Mutations in a helical minibinder against CheE

A lone tryptophan, followed directly by an arginine, marked one edge of the mostly helical site on the target, chemotaxis protein CheE from Alphaproteobacteria. An 82-residue minibinder lay across this site with two helices. All structures and binding outcomes here were predictions from modeled complexes, not measurements.

Target sequence: MTVITHARRKSRLSQIIDSAGGVSVGAALAKARENLAALRPRAMEEISRCIDEAAAVPAPIDPEDAIRRLEQVYRAANGVIDAAHSFELEDICAVALSLCDVVDRSAVALEAGGVDIDWRVIAVHVQSLRLLNTLPAEATAERAQIRARLAELVVRKFAQAG

Starting binder: GQAEKLADAFRRSKEIIATYGKLTEEFLALDNQADAIEENHGGEPEGQALIAYLEDKMAEVMEKIRKQVEAHIAIIDEVMND

Predicted starting complex, target first:
């Protein structure tokens, strides 16, 4: 389940914190958890790279440009999901999925009639990912706050779809 | 217009991220200190007292981090209500 976001303390971050014939099965499970923990720093680096890639996509200046730039953001967001998925980074995954949804809906709307894209919606998602990627594990309330507010934003911005 | 509002939100977000980065480094440094003391002196009353002190300092940093999150939420709210 939850593992460590920094040097582990059994109580503070991982308040975190707990079988036979199970000896060999227990050892295998313990080894699998250890292997995943060893891969977490690389996953966080890949997540950071994908966030930077999304942030580097400029707001489009015309509709032809918009589709290509939406595709770039979509690819970066999927990279975040792929890297975060196995490490139970629920908040990061949820916001990256929300960003994918925003991109999808924006692309559909653009192709259907060419409505202007409010790139600020994309920008705050990307910046929210950056905050979530670096928040301490204790910041569960802050992560939930960001997620809830982004969910409200998406509902409001796309409730007038038409 | 909307381009000016995007530029303003982007600028404010960059300032928030920079401040947040410094606070996160401070938080992690305090946490590393507490971990080291717990490993080396956790069974001693003085070690436990120092850990408690460091945890108080971490709480102060966390409150500053919370204010940065609030500033980010305000940007989301501006986008939502515009």
């Amino acid at each position: 389940m939850t593992v460590i976001t920094h040097a582990r303390r059994k109580s503070r971050l991982s308040q975190i914190i707990d079988s036979a014939g199970g000896v060999s099965v227990g050892a295998a499970l313990a080894k699998a958890r250890e292997n995943l923990a060893a891969l977490r720093p690389r996953a966080m680096e890949e997540i950071s790279r994908c966030i930077d890639e999304a942030a580097a996509v400029p707001a489009p200046i015309d509709p032809e440009d918009a589709i290509r730039r939406l595709e770039q953001v979509y690819r970066a967001a999927n990279g975040v999901i792929d890297a975060a998925h196995s490490f139970e980074l629920e908040d990061i995954c949820a916001v990256a999925l929300s960003l994918c949804d925003v991109v999808d809906r924006s692309a559909v709307a653009l192709e259907a009639g060419g409505v202007d894209i409010d790139w600020r919606v994309i920008a705050v998602h990307v910046q929210s990912l950056r905050l979530l990627n670096t928040l301490p594990a204790e910041a569960t309330a802050e992560r939930a706050q960001i997620r809830a507010r982004l969910a409200e934003l998406v509902v409001r911005k796309f409730a007038q779809a038409g | 217009g909307q381009a000016e509002k995007l530029a303003d939100a982007f600028r404010r977000s960059k300032e928030i991220i920079a401040t947040y980065g410094k606070l996160t480094e401070e938080f992690l440094a305090l946490d590393n200190q507490a971990d080291a003391i717990e490993e080396n002196h956790g069974g001693e009353p003085e070690g436990q007292a120092l850990i408690a002190y460091l945890e108080d300092k971490m709480a102060e940093v966390m409150e500053k981090i919370r204010k940065q999150v609030e500033a980010h939420i305000a940007i989301i709210d501006e986008v939502m209500n515009d």

Each trial made one mutation in the reference, meaning the best binder up to that point.

Trial 1. Per the model, Met80→Glu moved binding sharply downward from the starting reference. Near the end of helix 2, methionine had packed against the target's Arg149, Glu152, Leu153 and Arg156. Glutamate formed salt bridges with both arginines but sat close to Glu152. Charge repulsion and poorer nonpolar packing probably outweighed the new pairings.

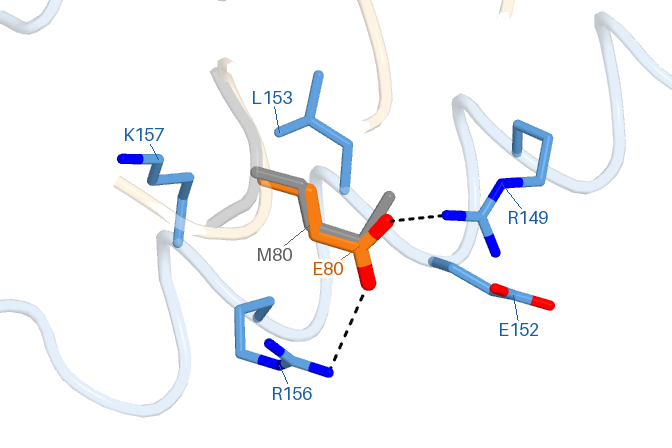
Met80→Glu, with the old side chain gray, the new one orange, and target residues including Arg149, Glu152, Leu153 and Arg156 blue. Only one of the repeated predictions is pictured each time, with dashes for its possible hydrogen bonds; some don't hold up in repeat predictions, and the text doesn't count them.

Trial 2. The binder with Asp82→Trp underperformed the reference in predicted binding. This terminal residue gave up its salt bridge to target Arg120, still lay against it, and gained a backbone hydrogen bond to Lys157. Binder Leu6, Ser13 and Tyr20 also lost contacts, suggesting that the bulky ring shifted the fit.

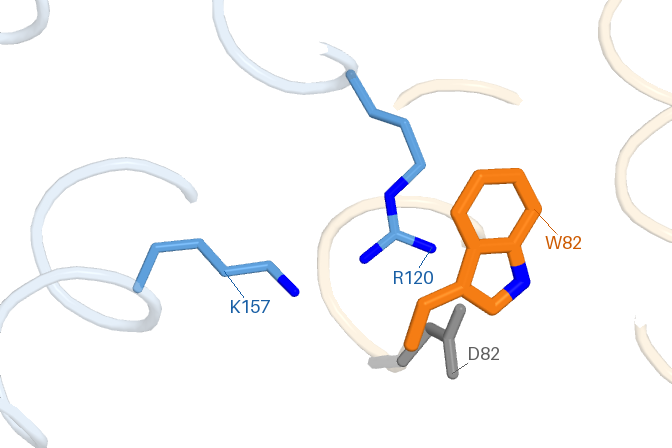
Asp82→Trp beside target Arg120 and Lys157.

Trial 3. In the modeled complex, the Ile76→Met variant bound less favorably than the reference. Methionine kept this helix 2 position's contacts with target Val124, Arg149, Leu150 and Leu153 and reached Ile146. Binder Val79 and Met80 lost some packing, however, so the longer chain may have crowded the interface.

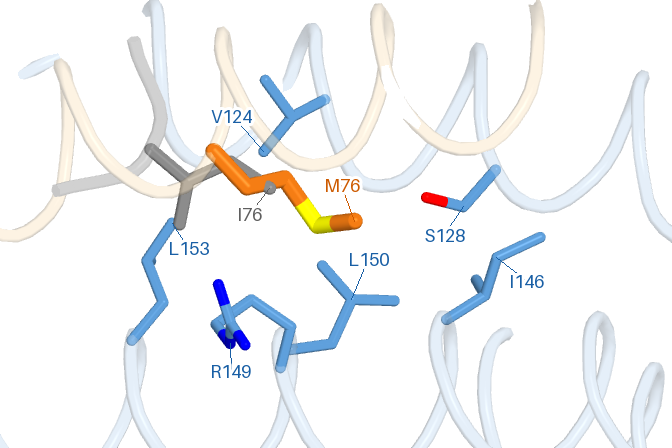
Ile76→Met among target Val124, Ile146, Arg149, Leu150 and Leu153.

Trial 4. With Asp31→Gln included, the binder was predicted to outbind the reference. Aspartate, on helix 1, had made no lasting target contact, whereas glutamine hydrogen-bonded to target Glu138. A longer, neutral donor plausibly suited that acidic loop residue. Although binder Leu6 slipped off target Trp119, Gln31 was carried forward.

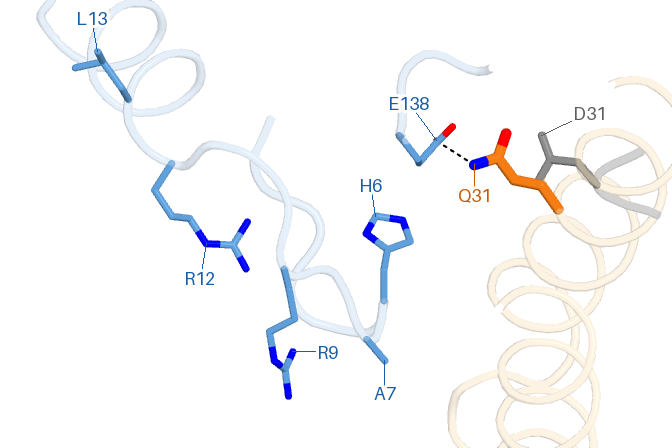
Asp31→Gln with target Glu138, His6, Arg9 and Arg12.

Trial 5. After Asp82→Phe, the complex was expected to form about as readily as the reference's, and the mutation was not kept. The ring rested against target Arg120 without the former salt bridge, suggesting that this charge pair was replaceable.

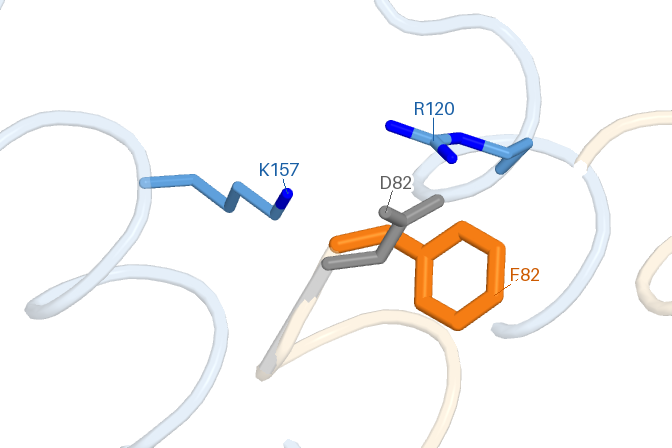
Asp82→Phe near target Arg120 and Lys157.

Trial 6. Introducing His72→Glu left predicted affinity about level, so histidine stayed. From helix 2, both residues packed against target Gln127 and Leu131 and hydrogen-bonded to Ser128. Glutamate added hydrogen bonds to Gln127 and the Ser128 backbone, perhaps offset by losses elsewhere, including binder Arg66's salt bridge to target Glu142.

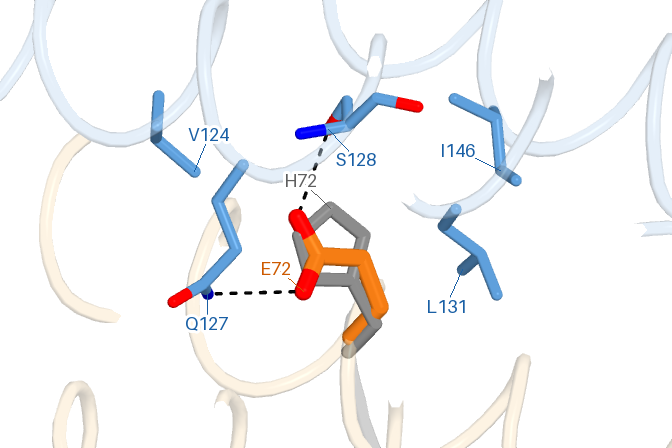
His72→Glu facing target Gln127, Ser128 and Leu131.

Trial 7. Per the model, Asp82→Leu moved binding neither up nor down from the reference. Leucine only grazed target Arg120 and Lys157. Losing aspartate's salt bridge and packing at no evident cost suggested that the terminus contributed little.

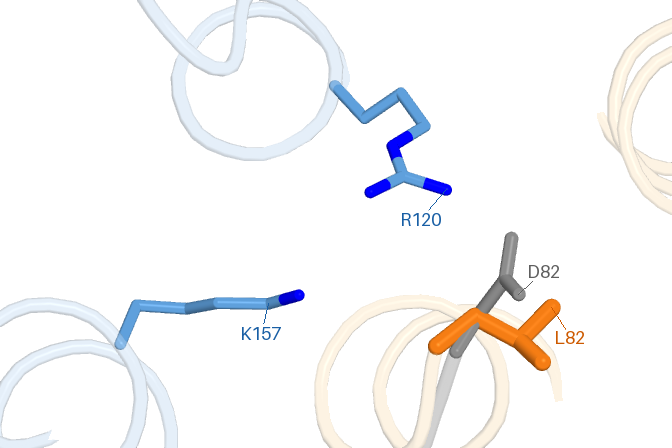
Asp82→Leu alongside target Arg120 and Lys157.

Trial 8. The binder with Ala9→Asp outbound the reference in the prediction and replaced it. Alanine had lacked a steady partner, while aspartate formed a salt bridge from helix 1 to target Arg120, the likely source of the gain. Binder Leu6 also regained target Trp119, and binder Asp82 stopped packing against Arg120.

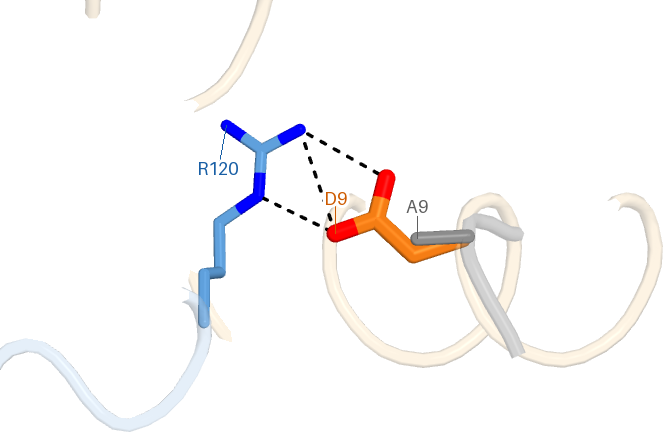
Ala9→Asp opposite target Arg120.

Trial 9. In the modeled complex, the Ile76→Trp variant bound far less favorably than the reference. Tryptophan left target Arg149, Leu150 and Leu153 for Val124, Ser128 and Ile146, and binder Asp9 lost its salt bridge to target Arg120. The ring apparently could not fit without rearranging the interface.

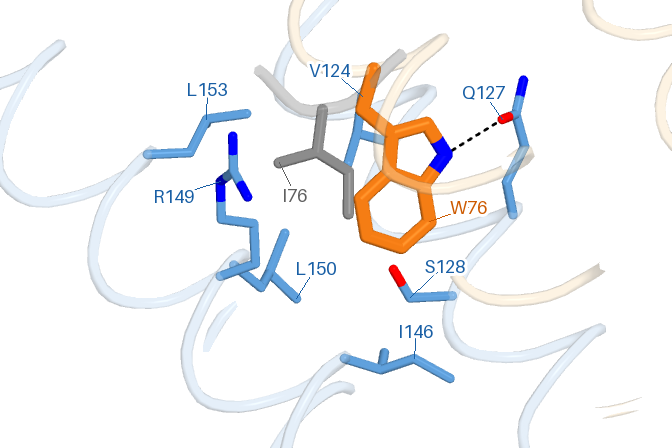
Ile76→Trp amid target Val124, Ser128, Ile146, Leu150 and Leu153.

Trial 10. With Phe27→His included, predicted binding tracked the reference closely, and phenylalanine stayed. Histidine preserved helix 1's packing against target Pro136 and turned the Glu138 contact into a hydrogen bond. Binder Gln31 lost its own bond to Glu138, while bonding to target Thr134 passed from binder Thr24 to Tyr20. These exchanges seemed to cancel.

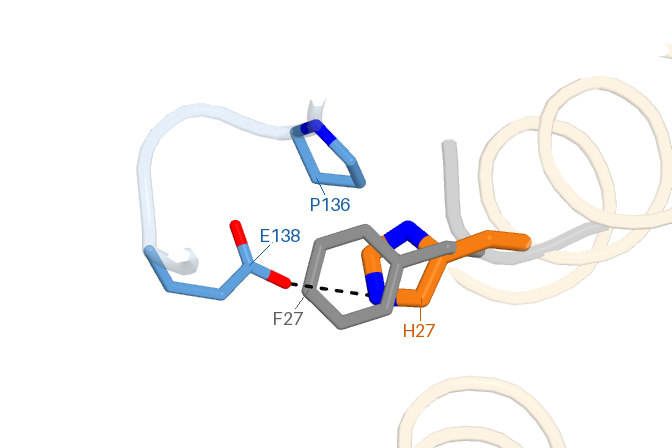
Phe27→His beside target Pro136 and Glu138.

Trial 11. After Asp77→Trp, the complex was expected to form about as readily, leaving the reference unchanged. Aspartate on helix 2 had packed and paired with target Arg149, whereas tryptophan found no stable partner. Either that salt bridge mattered little, or binder Tyr20's added hydrogen bonds to the target backbone compensated.

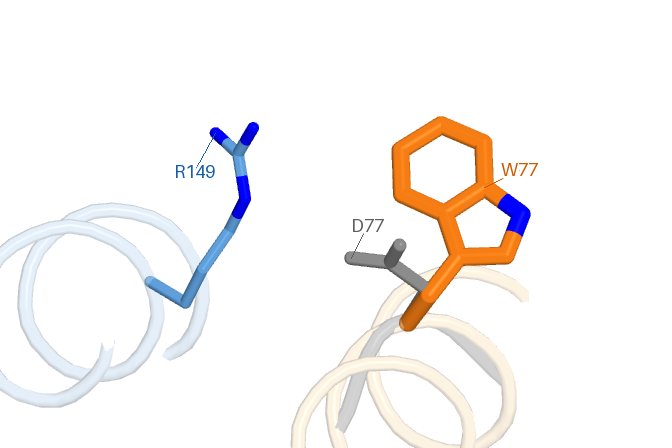
Asp77→Trp near target Arg149.

Trial 12. Introducing Tyr20→Val raised predicted affinity greatly, and this variant became the reference. Tyrosine on helix 1 had lain against target Leu131 and Leu135; valine touched both and Thr134. Binder Arg66 and Val69 gained packing against target Glu142 and Leu135, respectively. The compact nonpolar side chain probably let both helices settle more snugly.

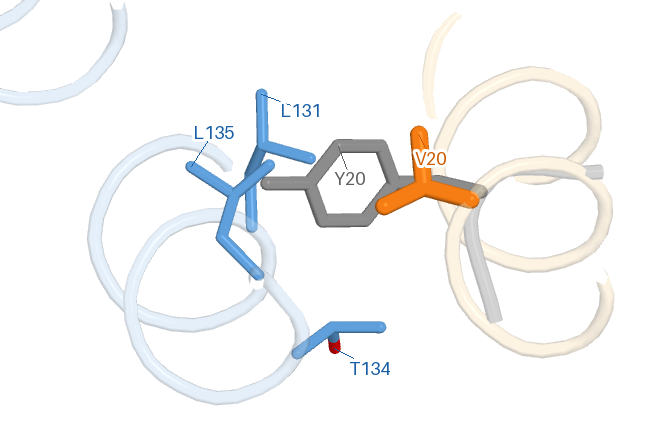
Tyr20→Val with target Leu131, Thr134 and Leu135, the old binder overlaid on the new pose.

Trial 13. Per the model, binding after Ile73→Tyr stayed near the reference level, and isoleucine was retained. Tyrosine on helix 2 kept target Gln145 and Arg149 but lost Ile146. Nearby, binder Val69 gained target Leu131 and binder Met80 lost target Arg149, an apparently even redistribution of packing.

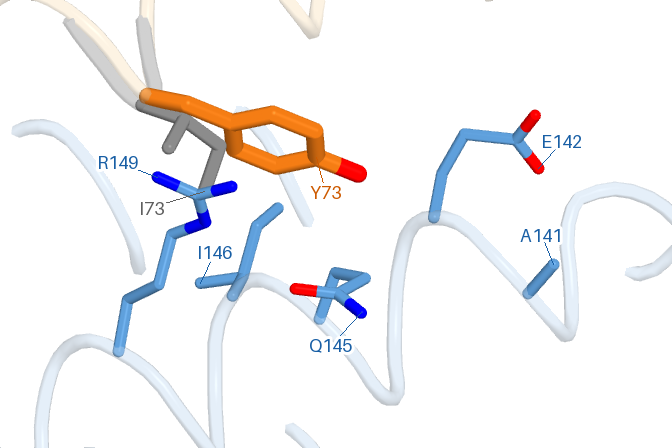
Ile73→Tyr facing target Gln145, Ile146 and Arg149.

Trial 14. The binder with Ile76→Ser roughly matched the reference in predicted binding and was not adopted. Serine only brushed target Val124, Arg149, Leu150 and Leu153, where isoleucine had packed. Together with methionine and tryptophan, tested on earlier references, this suggested that the position tolerated a gap better than extra length or bulk.

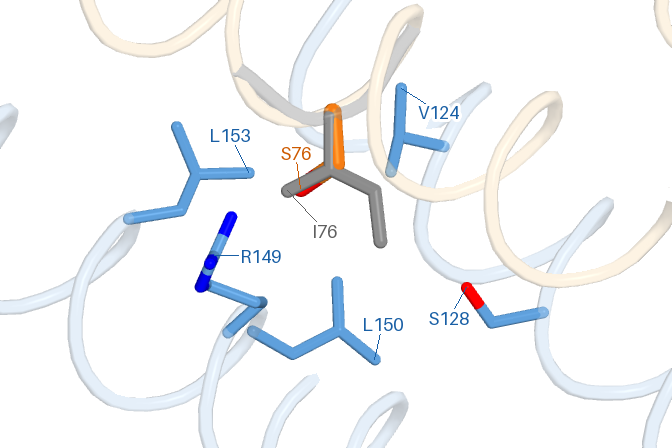
Ile76→Ser among target Val124, Arg149, Leu150 and Leu153.

Trial 15. In the modeled complex, the Lys5→Arg variant bound about as favorably as the reference, which stood. Either side chain, early in helix 1, leaned against target Arg120, so the swap left positive charges just as awkwardly paired.

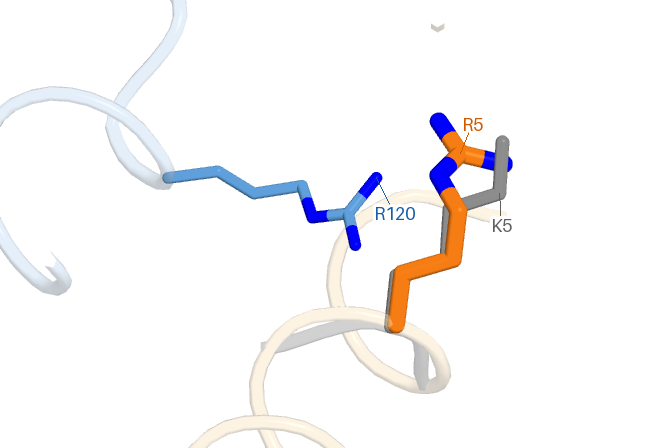
Lys5→Arg next to target Arg120.

Trial 16. With Val69→Asp included, the binder was predicted to track the reference closely, and valine stayed. Aspartate on helix 2 lost target Leu135 and Ile146, keeping only acidic Glu142. Binder His72 gained packing against target Ser128 and Ile146, but the contacts did not fully explain this tolerance.

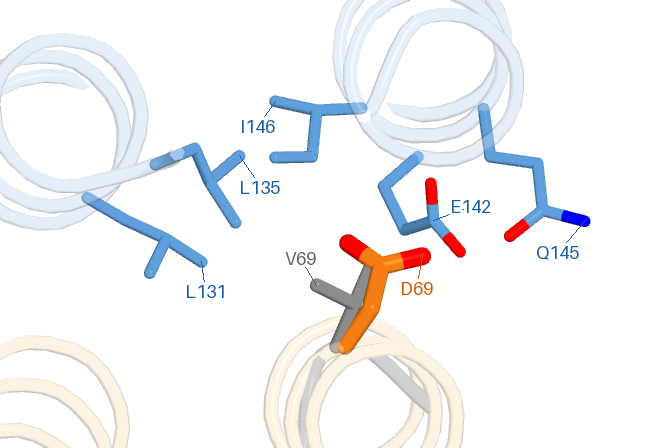
Val69→Asp with target Leu135, Glu142 and Ile146.

Trial 17. After Asp82→Tyr, the complex was expected to form about as readily as before, so aspartate remained. The salt bridge to target Arg120 disappeared, while the backbone hydrogen bond to Lys157 persisted. The terminal charge again appeared dispensable.

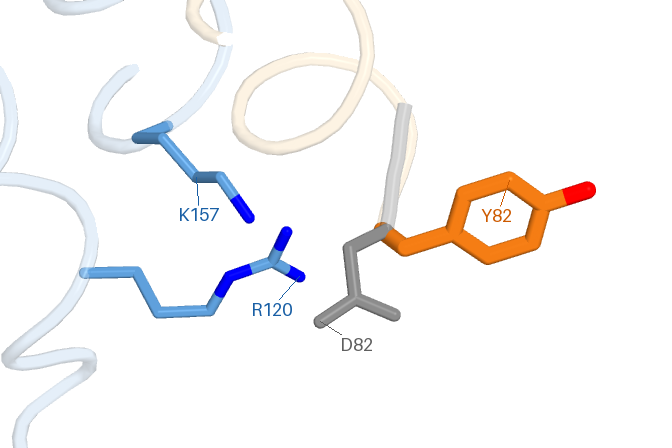
Asp82→Tyr beside target Arg120 and Lys157.

Trial 18. Introducing Leu6→Val kept predicted affinity near the reference, and the mutation was not retained. The shorter helix 1 side chain still reached target Trp119 and Arg120. Binder Glu78 gained a salt bridge to Arg120 while binder Arg12 brought a like charge near it, possibly balancing out.

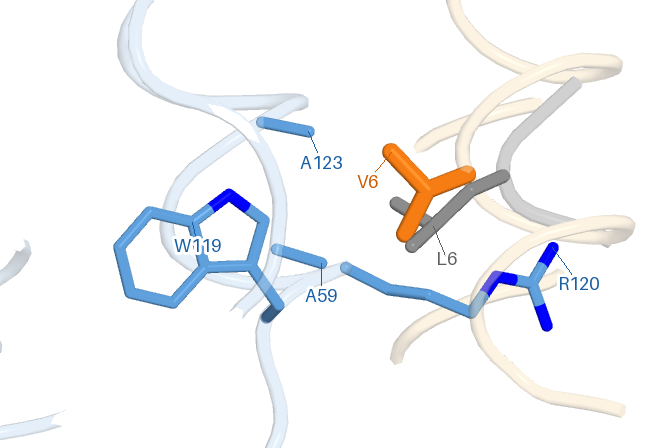
Leu6→Val near target Trp119, Arg120 and Ala123.

The best design overall carried Ala9→Asp + Tyr20→Val + Asp31→Gln. It was predicted to bind far better than the start, through a confidently modeled interface.

Final binder: GQAEKLADDFRRSKEIIATVGKLTEEFLALQNQADAIEENHGGEPEGQALIAYLEDKMAEVMEKIRKQVEAHIAIIDEVMND

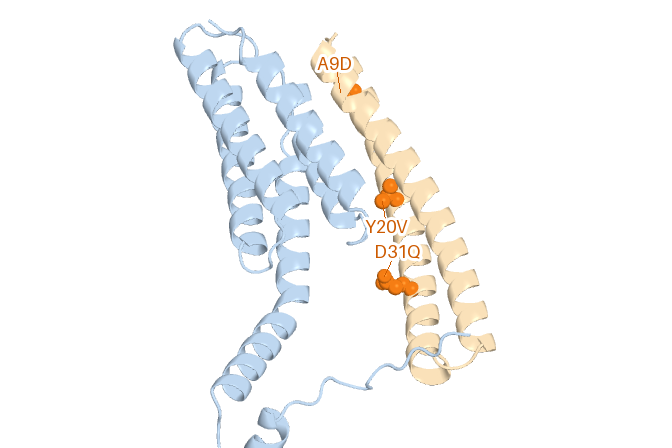
The final complex, with the target pale blue, the binder pale orange, and the Asp9, Val20 and Gln31 side chains as orange spheres.

On binder helix 1, the predictions favored a compact nonpolar residue at position 20 against target Leu131 and Leu135, an acid at 9 facing target Arg120, and a neutral hydrogen-bond donor at 31 reaching target Glu138. On helix 2, they favored methionine over glutamate at 80, against target Leu153 and its charged neighbors, and nothing longer or bulkier than isoleucine at 76. Binder positions 6, 27, 69, 72, 73 and 77 also lined the interface, but each accepted the substitute tried.

The changes to avoid were an acid beside target Glu152, extra bulk at binder position 76, and tryptophan at the otherwise permissive position 82. Salt bridges alone were a poor guide, since their predicted value depended on where they sat and what they replaced.